# Side-chain changes in a nanobody designed against 7,8-dihydroneopterin aldolase

Target, 7,8-dihydroneopterin aldolase from *Mucilaginibacter*: MVKVALQGVKFFAYHGFYPEEQVLGNHFIIDVSVEFPQQHHYSDDEIAHTINYEQLYAMVDTEMCHTRKLLETVVQGIIDRVKVAYTFAEIIKVSITKQNPPLAGEVAASFIQITYHKPNDDLQ

Starting binder, a 114-residue nanobody (VHH): QVQLVESGGGLVQVGGSLRLSCVVSGSISTFAAMGWYRQAPGKRREMVADIFFLGETEYAGSVKGRFTISRDNAKKTSYLQMNNVKPEDTGVYYCRLRPFGDYWGQGTQVTVSS

Folding the sequences together gives this model.
């Protein structure tokens, strides 16, 4: 299994359930990882089977530009884009960390993660 | 060197149409988003429209239904079609390229006469 990830991707964005959140904005951290089987091994130093970091970053950036009420919607949107672009992916993990969420108590961050597992056809 | 050059600005009467173009020169990521922003006298620069690398678009509420952004990746060009223009649309229009770098054009003046 090969794992490719973007870790600690920082954004200032306007996601939030309450209207004042969508005006003031907040700081977010995105982590995304994709796991897939190695197709084959070449000793000729050619690796054309990996995930493009720029494309992955662009997918994250695009979703962070579409203001949402629910952070789950943001995370699911990123997962859905990665699924379509990299159909060979077996595991996709996306998390969003919201700093200083508007809660009654002192909370440093809130956290949402969704994990996609490719359906296993071998159970037939 | 990445450079952005706007064209197509000028004087347009209320209710009229104008088409802005932005040509990008230099080496840029194929995954970059292209955008249009504007600044009226005495106001902050505001987003007008964005087009993302897969063709998805976003518009400011004040221009939705009247303006259309498009892109030609082969020509490295974005277009802003401005229809049914209003006096509030007067300002300097800037193209933007992001997030692989953050590049701006010098701007093109759009003036809506009543």
């Amino acid at each position: 299994m090969v794992k490719v990830a973007l870790q600690g991707v920082k954004f200032f964005a306007y996601h939030g359930f309450y209207p004042e959140e969508q005006v003031l904005g907040n700081h977010f951290i995105i982590d995304v990882s994709v796991e897939f089987p190695q197709q084959h091994h070449y000793s000729d130093d050619e690796i054309a089977h990996t995930i493009n970091y720029e494309q992955l970053y662009a997918m994250v950036d695009t979703e962070m530009c579409h203001t949402r009420k629910l952070l789950e919607t943001v995370v699911q949107g990123i997962i859905d884009r990665v699924k379509v672009a990299y159909t060979f992916a077996e595991i996709i993990k996306v998390s969003i960390t919201k700093q200083n969420p508007p809660l009654a108590g002192e909370v440093a961050a809130s956290f949402i993660q969704i994990t996609y597992h490719k359906p296993n056809d071998d159970l037939q | 060197q990445v450079q952005l050059v706007e064209s197509g600005g000028g004087l347009v009467q209320v209710g009229g149409s104008l088409r802005l173009s932005c040509v990008v020169s230099g080496s840029i990521s194929t995954f970059a988003a292209m955008g249009w922003y504007r600044q009226a006298p005495g106001k902050r620069r505001e987003m007008v429209a964005d087009i993302f690398f897969l063709g998805e678009t976003e518009y400011a509420g004040s221009v939705k239904g009247r303006f259309t952004i498009s892109r030609d990746n082969a020509k490295k060009t974005s277009y802003l079609q401005m229809n049914n223009v209003k006096p509030e649309d007067t300002g300097v229009y800037y193209c933007r390229l992001r997030p692989f770098g953050d590049y701006w054009g010098q701007g093109t003046q759009v003036t809506v006469s009543s």

The site is a mostly helical surface spanning target Asn52 to His66, together with Arg81. It combines nonpolar surface at Tyr57 and Ala58 with negative charge at Glu54 and Asp61 and positive charge at Arg81. The nanobody meets it with its three variable loops, CDR1, CDR2 and CDR3. Residues are numbered sequentially along each chain, without an antibody numbering scheme.

All structures and outcomes described here come from computational prediction, and none has been checked by experiment. Each variant is made from, and compared with, the running best, which is initially the starting design.

## 1. Phe31Trp and Pro99Ser

Binder Phe31, in CDR1, rests against target Asn52, Glu54 and Gln55, while binder Pro99, in CDR3, touches target Tyr57 and Asp61. With tryptophan and serine in their places, computed binding goes down sharply. The variant has no reliable placement on the target. A larger ring may crowd the site and serine may loosen the loop, but the pair does not separate these effects.

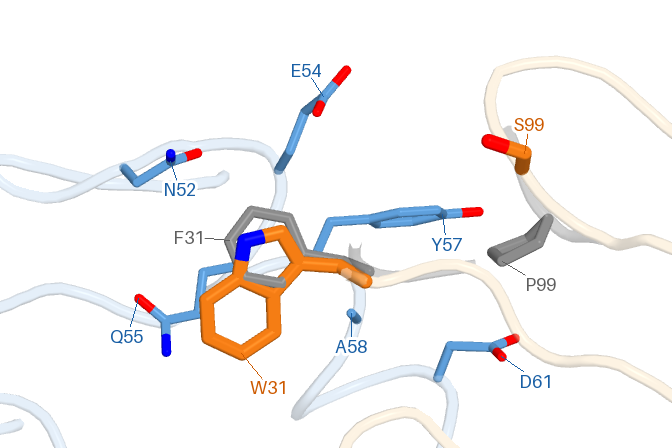
Phe31Trp and Pro99Ser overlaid on the earlier pose, with old side chains gray, new ones orange, and target Asn52, Glu54, Gln55, Tyr57, Ala58 and Asp61 blue. Only one of the repeated predictions is pictured each time, with dashes for its possible hydrogen bonds; some don't hold up in repeat predictions, and the text doesn't count them.

## 2. Pro99Leu

Leucine replaces the binder proline that lies against target Tyr57 and Asp61, keeping the position nonpolar. Computed binding falls steeply, and the bound arrangement becomes uncertain. Hydrophobicity alone seems insufficient here; proline's compact ring or its restraint on the backbone probably matters.

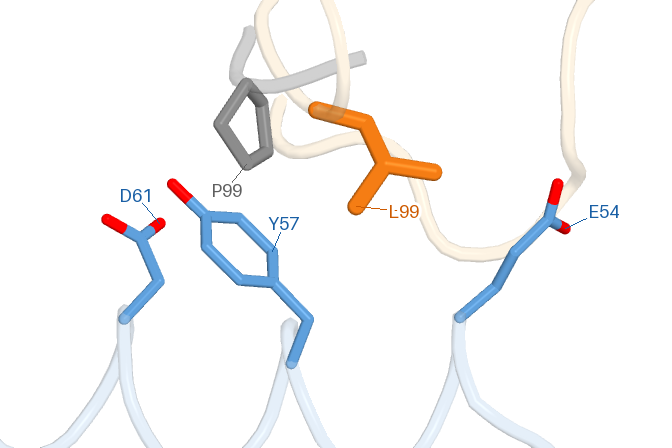
Pro99Leu beside target Glu54, Tyr57 and Asp61.

## 3. Phe52Arg and Phe100Tyr

Two binder rings change: Phe52 in CDR2, which contacts target Thr62 and Cys65, and Phe100 in CDR3, which covers target Glu54, Tyr57 and Ala58. The result is a large drop in computed binding, with no dependable new contacts. Both mutations add polarity where a nonpolar ring meets the helix, and either could be responsible.

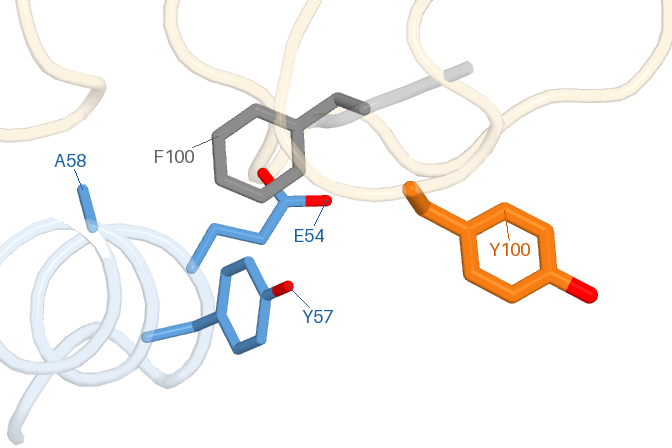
Phe100Tyr with target Glu54, Tyr57 and Ala58.

## 4. Phe52Tyr and Phe100Ser

Here the binder ring at target Thr62 and Cys65 gains a hydroxyl, and the one over target Glu54, Tyr57 and Ala58 gives way to serine. Computed binding goes far down, leaving the nanobody's position unresolved. Removing the broad face of Phe100 is a plausible cause, although the tyrosine may contribute.

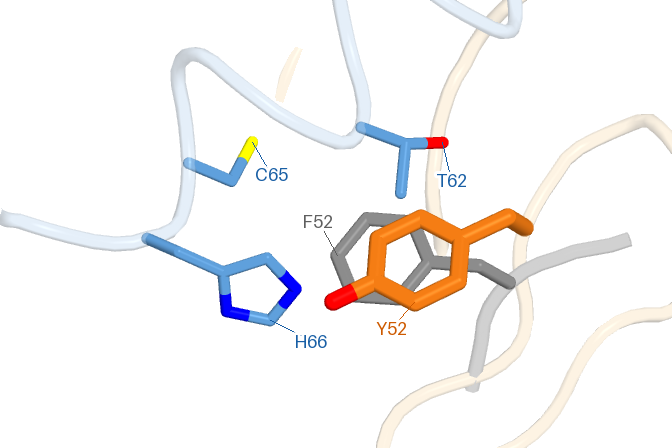
Phe52Tyr near target Thr62, Cys65 and His66.

## 5. Glu56Trp and Phe100Tyr

Binder Glu56, a CDR2 residue forming a salt bridge with target Arg81, becomes tryptophan. Binder Phe100, against target Glu54, Tyr57 and Ala58, becomes tyrosine. Together they lower computed binding greatly, and no trustworthy complex emerges. Tryptophan cannot supply the charge that pairs with Arg81, but Phe100Tyr also appears in variant 3, so the loss cannot be assigned to the salt bridge alone.

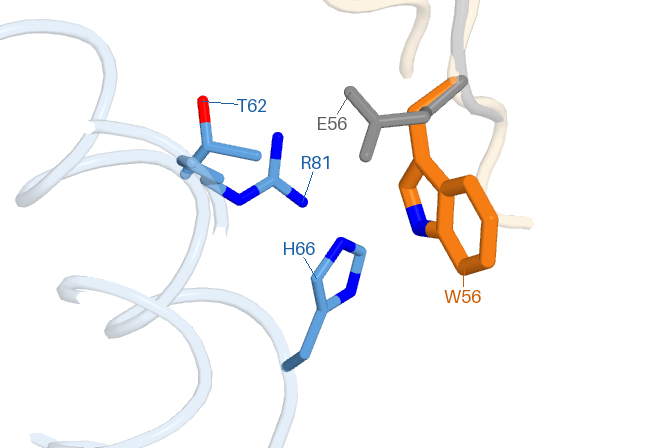
Glu56Trp overlaid on the earlier pose, with target Thr62, His66 and Arg81.

## 6. Pro99Ser

The serine mutation from variant 1 now appears alone, replacing the binder proline beside target Tyr57 and Asp61. Computed binding again goes down sharply, with no settled binding geometry. This mutation is thus enough for a large loss, and the effect of Phe31Trp remains unknown. That both leucine and serine fare poorly suggests a need for proline's particular shape or rigidity.

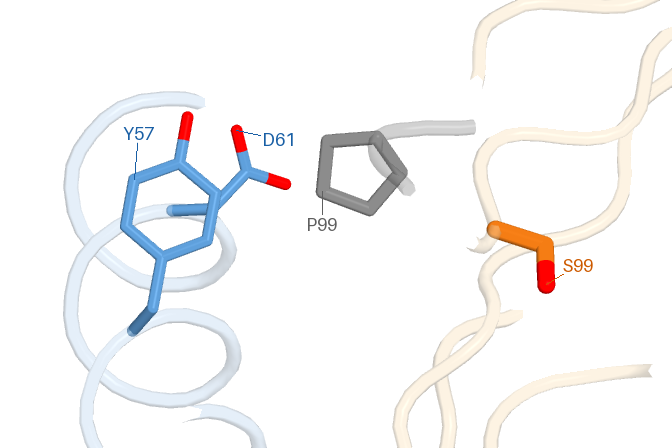
Pro99Ser superimposed on the earlier pose, next to target Tyr57 and Asp61.

## 7. Phe31His and Arg98His

Histidine replaces both binder Phe31, which touches target Asn52, Glu54 and Gln55, and binder Arg98, the CDR3 salt-bridge partner of target Asp61. There is a steep decline in computed binding, and neither histidine can be placed with confidence. Shorter than arginine and mostly neutral, histidine is probably a poor partner for Asp61. The smaller, more polar ring at position 31 may add to the cost.

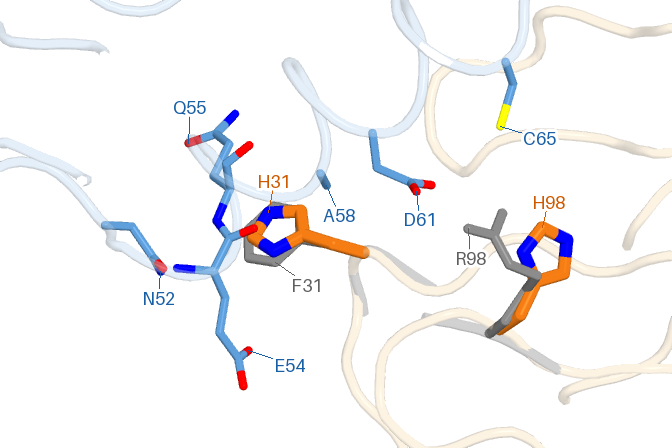
Phe31His and Arg98His overlaid on the earlier pose, with target Asn52, Glu54, Gln55 and Asp61.

## 8. Ser29Ile

In CDR1, binder Ser29 makes a hydrogen bond to target Glu54. Changing it to isoleucine sends computed binding far down and leaves the docking uncertain. Isoleucine has no hydroxyl and would set a branched hydrocarbon beside a carboxylate, so the lost bond, the added bulk or both may be responsible.

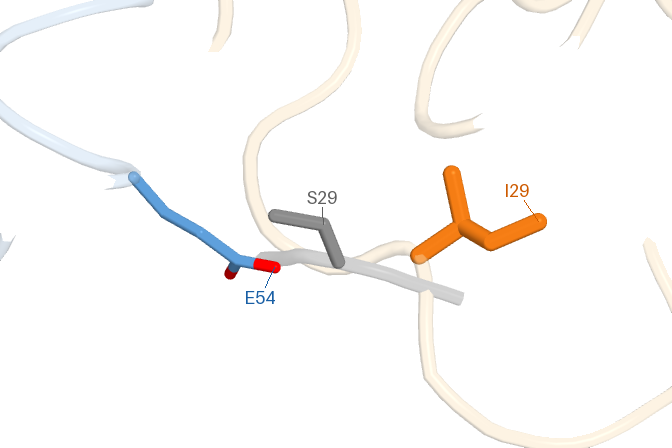
Ser29Ile superimposed on the earlier pose, beside target Glu54.

## 9. Phe31Leu

This mutation exchanges the binder ring lying on target Asn52, Glu54 and Gln55 for a smaller aliphatic side chain. Computed binding goes down, though less than in the preceding variants. The new contacts cannot be read reliably, but a flat ring may cover these polar side chains better than branched leucine does. The starting design remains the running best.

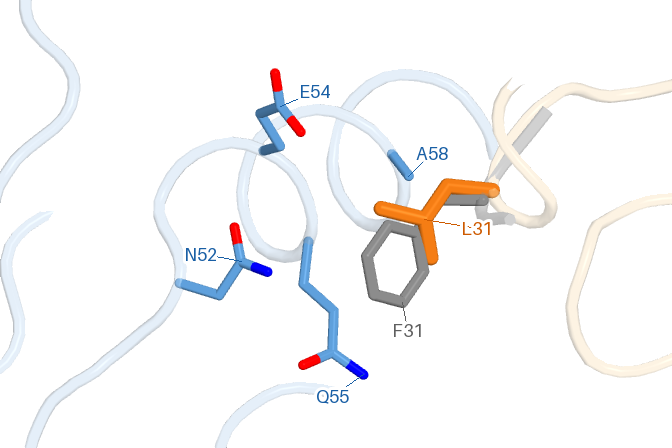
Phe31Leu with target Asn52, Glu54, Gln55 and Ala58.

## 10. Leu54Asp

Binder Leu54, in CDR2, has no consistent contact with the target. With aspartate in its place, computed binding goes up by a large margin. Asp54 forms a salt bridge with target Arg81, and neighboring binder Phe53 now lies against target Ala58 and Met59, where before it touched Gln55 and Ala58. The gain probably comes from giving the positive arginine another acidic partner, perhaps helped by the altered ring packing. Leu54Asp is carried forward in the new running best.

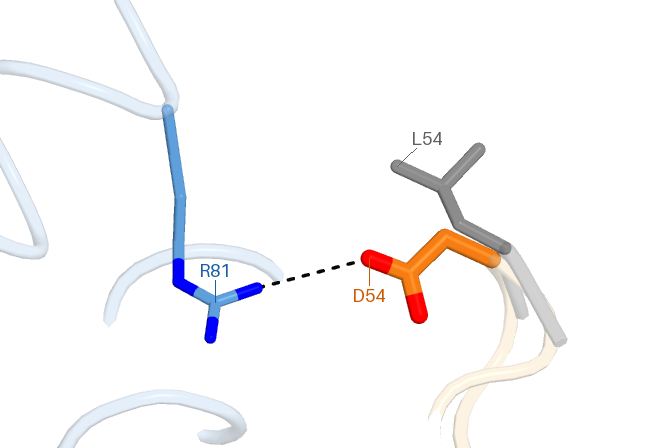
Leu54Asp and target Arg81.

## 11. Phe53Ile

Isoleucine takes the place of binder Phe53, which contacts target Ala58 and Met59 in the running best. Computed binding drops heavily, and the variant lacks a well-defined position on the target. A shorter side chain that branches near the backbone may be unable to cover this nonpolar patch as the ring does.

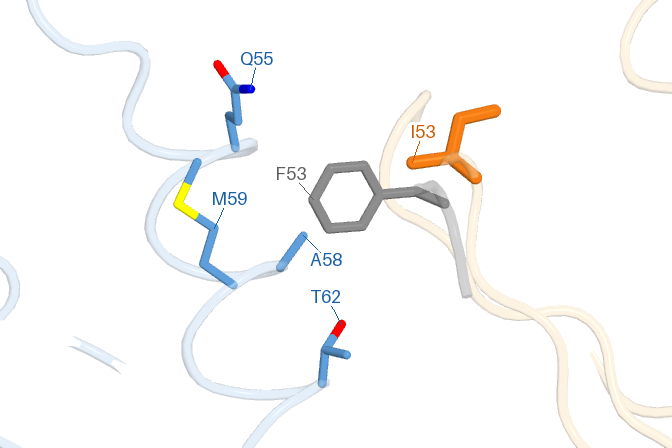
Phe53Ile overlaid on the earlier pose, with target Gln55, Ala58, Met59 and Thr62.

## 12. Phe31Ile

In the running best, binder Phe31 touches target Glu54 and Gln55. Substituting isoleucine brings computed binding far down, with no reliable contacts to inspect. Taken with the leucine variant, this suggests that the position depends on phenylalanine's shape as well as its hydrophobicity.

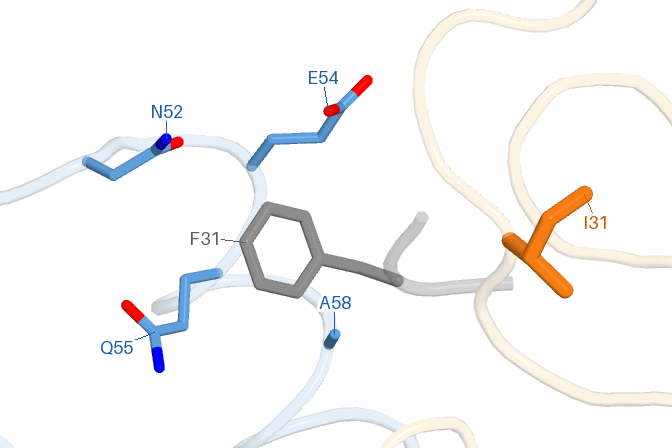
Phe31Ile superimposed on the earlier pose, near target Asn52, Glu54, Gln55 and Ala58.

## 13. Phe52Tyr

Previously paired with Phe100Ser, this mutation adds a hydroxyl to the binder ring against target Thr62 and Cys65. On its own, it lowers computed binding. Tyr52 keeps those contacts and also reaches target His66, so the contacts do not explain the decline. One possibility is that the hydroxyl is partly shielded from water without gaining a hydrogen bond in return.

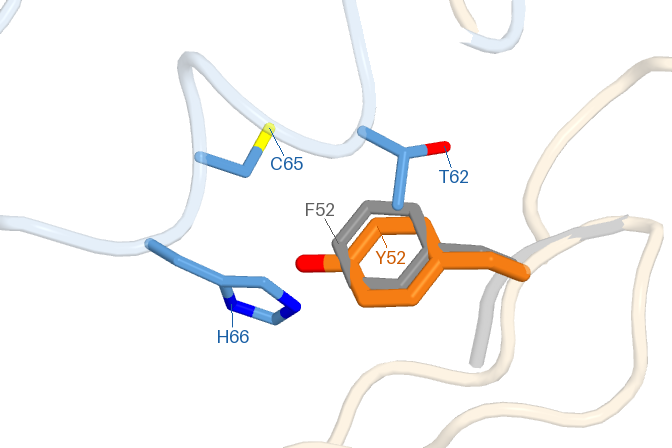
Phe52Tyr alongside target Thr62, Cys65 and His66.

## 14. Phe31Val and Asp54Trp

Valine replaces binder Phe31 at target Glu54 and Gln55, and tryptophan replaces binder Asp54, which pairs with target Arg81. Computed binding goes down greatly, and the predicted complex is too uncertain to interpret. The variant gives up both the CDR1 ring and the recently gained charge pair; each could matter, but their shares are unknown.

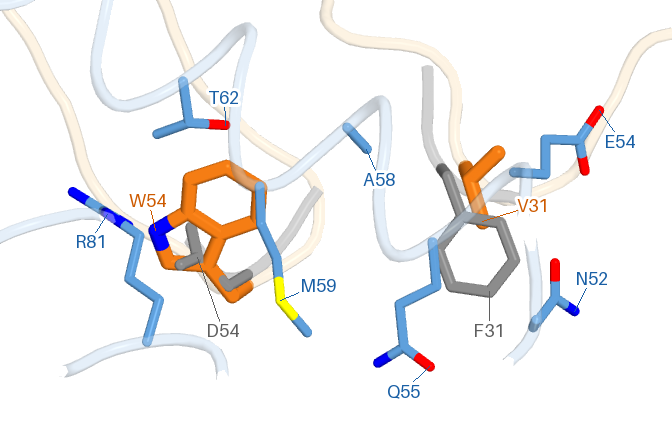
Phe31Val and Asp54Trp overlaid on the earlier pose, with target residues including Glu54, Gln55, Met59 and Arg81.

## 15. Phe53Tyr and Glu58Arg

Both mutations lie in CDR2. Binder Phe53 rests on target Ala58 and Met59, while binder Glu58 lies against target His66 and hydrogen-bonds to it. With tyrosine and arginine at these positions, computed binding goes up, and both mutations join Leu54Asp in the running best.

Tyr53 retains the ring's packing and adds a hydrogen bond to target Arg81. Binder Arg58 contacts target Cys65 and hydrogen-bonds to its backbone, while binder Glu56 gains packing against target His66. Unlike the tyrosine at position 52, Tyr53 finds a polar partner, which may offset the cost of bringing a hydroxyl into the interface. Arginine is also well suited to donating a hydrogen bond to a backbone carbonyl. Neither mutation is tested alone, so the gain belongs to the pair.

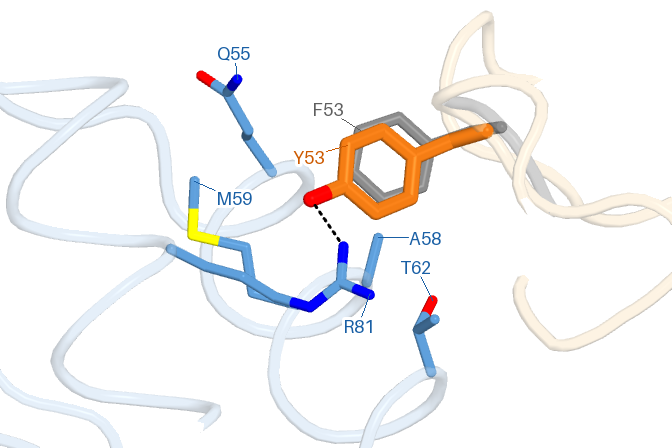
Phe53Tyr with target Gln55, Ala58, Met59, Thr62 and Arg81.

## 16. Phe31Lys

Lysine puts a positive charge at binder position 31, where phenylalanine now contacts target Asn52, Glu54 and Gln55. Computed binding goes down. Lys31 touches only Gln55 and forms no salt bridge with Glu54. Its flexible chain apparently gives up the ring's broad coverage without gaining a charge pair, and the running best is unchanged.

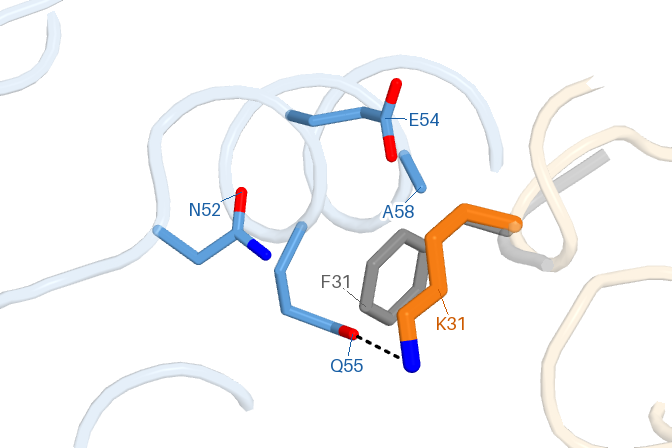
Phe31Lys near target Asn52, Glu54, Gln55 and Ala58.

## The final design

The overall best is variant 15, which carries Phe53Tyr, Leu54Asp and Glu58Arg. Its computed binding is far above that of the starting design, and its interface is predicted with moderate confidence.

Final sequence: QVQLVESGGGLVQVGGSLRLSCVVSGSISTFAAMGWYRQAPGKRREMVADIFYDGETRYAGSVKGRFTISRDNAKKTSYLQMNNVKPEDTGVYYCRLRPFGDYWGQGTQVTVSS

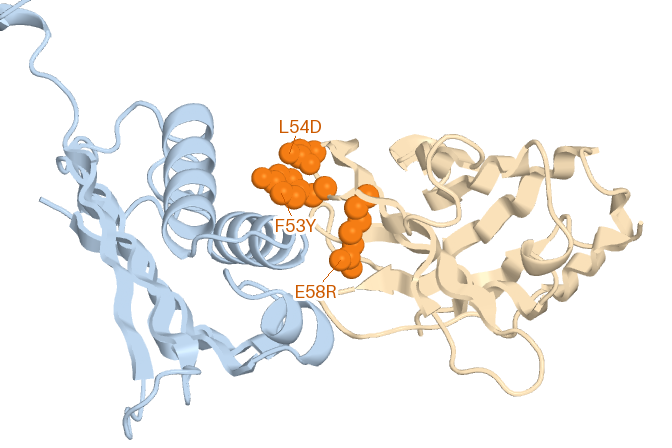
The whole final complex, with the target pale blue, the binder pale orange, and the Phe53Tyr, Leu54Asp and Glu58Arg side chains as orange spheres.

## What this target wants from a binder

The predictions favor rings laid along the target helix: binder Phe31 on target Asn52, Glu54 and Gln55; Phe52 on target Thr62 and Cys65; an aromatic residue at 53 on target Ala58 and Met59; and Pro99 on target Tyr57 and Asp61. Binder Phe100 covers target Glu54, Tyr57 and Ala58, although the case for keeping it rests on paired mutations.

Around these rings, they favor polar side chains with specific partners. The clearest gain comes from aspartate at binder position 54, which joins binder Glu56 in pairing with target Arg81. Glu56 also hydrogen-bonds to target His66, though it sits near the like charge of target Glu63. Binder Tyr53 and Arg58 are favored together, bonding to target Arg81 and the Cys65 backbone, respectively. The target's acids are met by binder Ser29 at Glu54 and binder Arg98 at Asp61, the latter changed only in a pair.

The predictions argue against replacing binder Phe31 with aliphatic residues or lysine, putting isoleucine at 29 or 53, exchanging Pro99 for leucine or serine, and adding a hydroxyl to Phe52. They favor keeping the ring packing intact while adding charge pairs and hydrogen bonds from CDR2.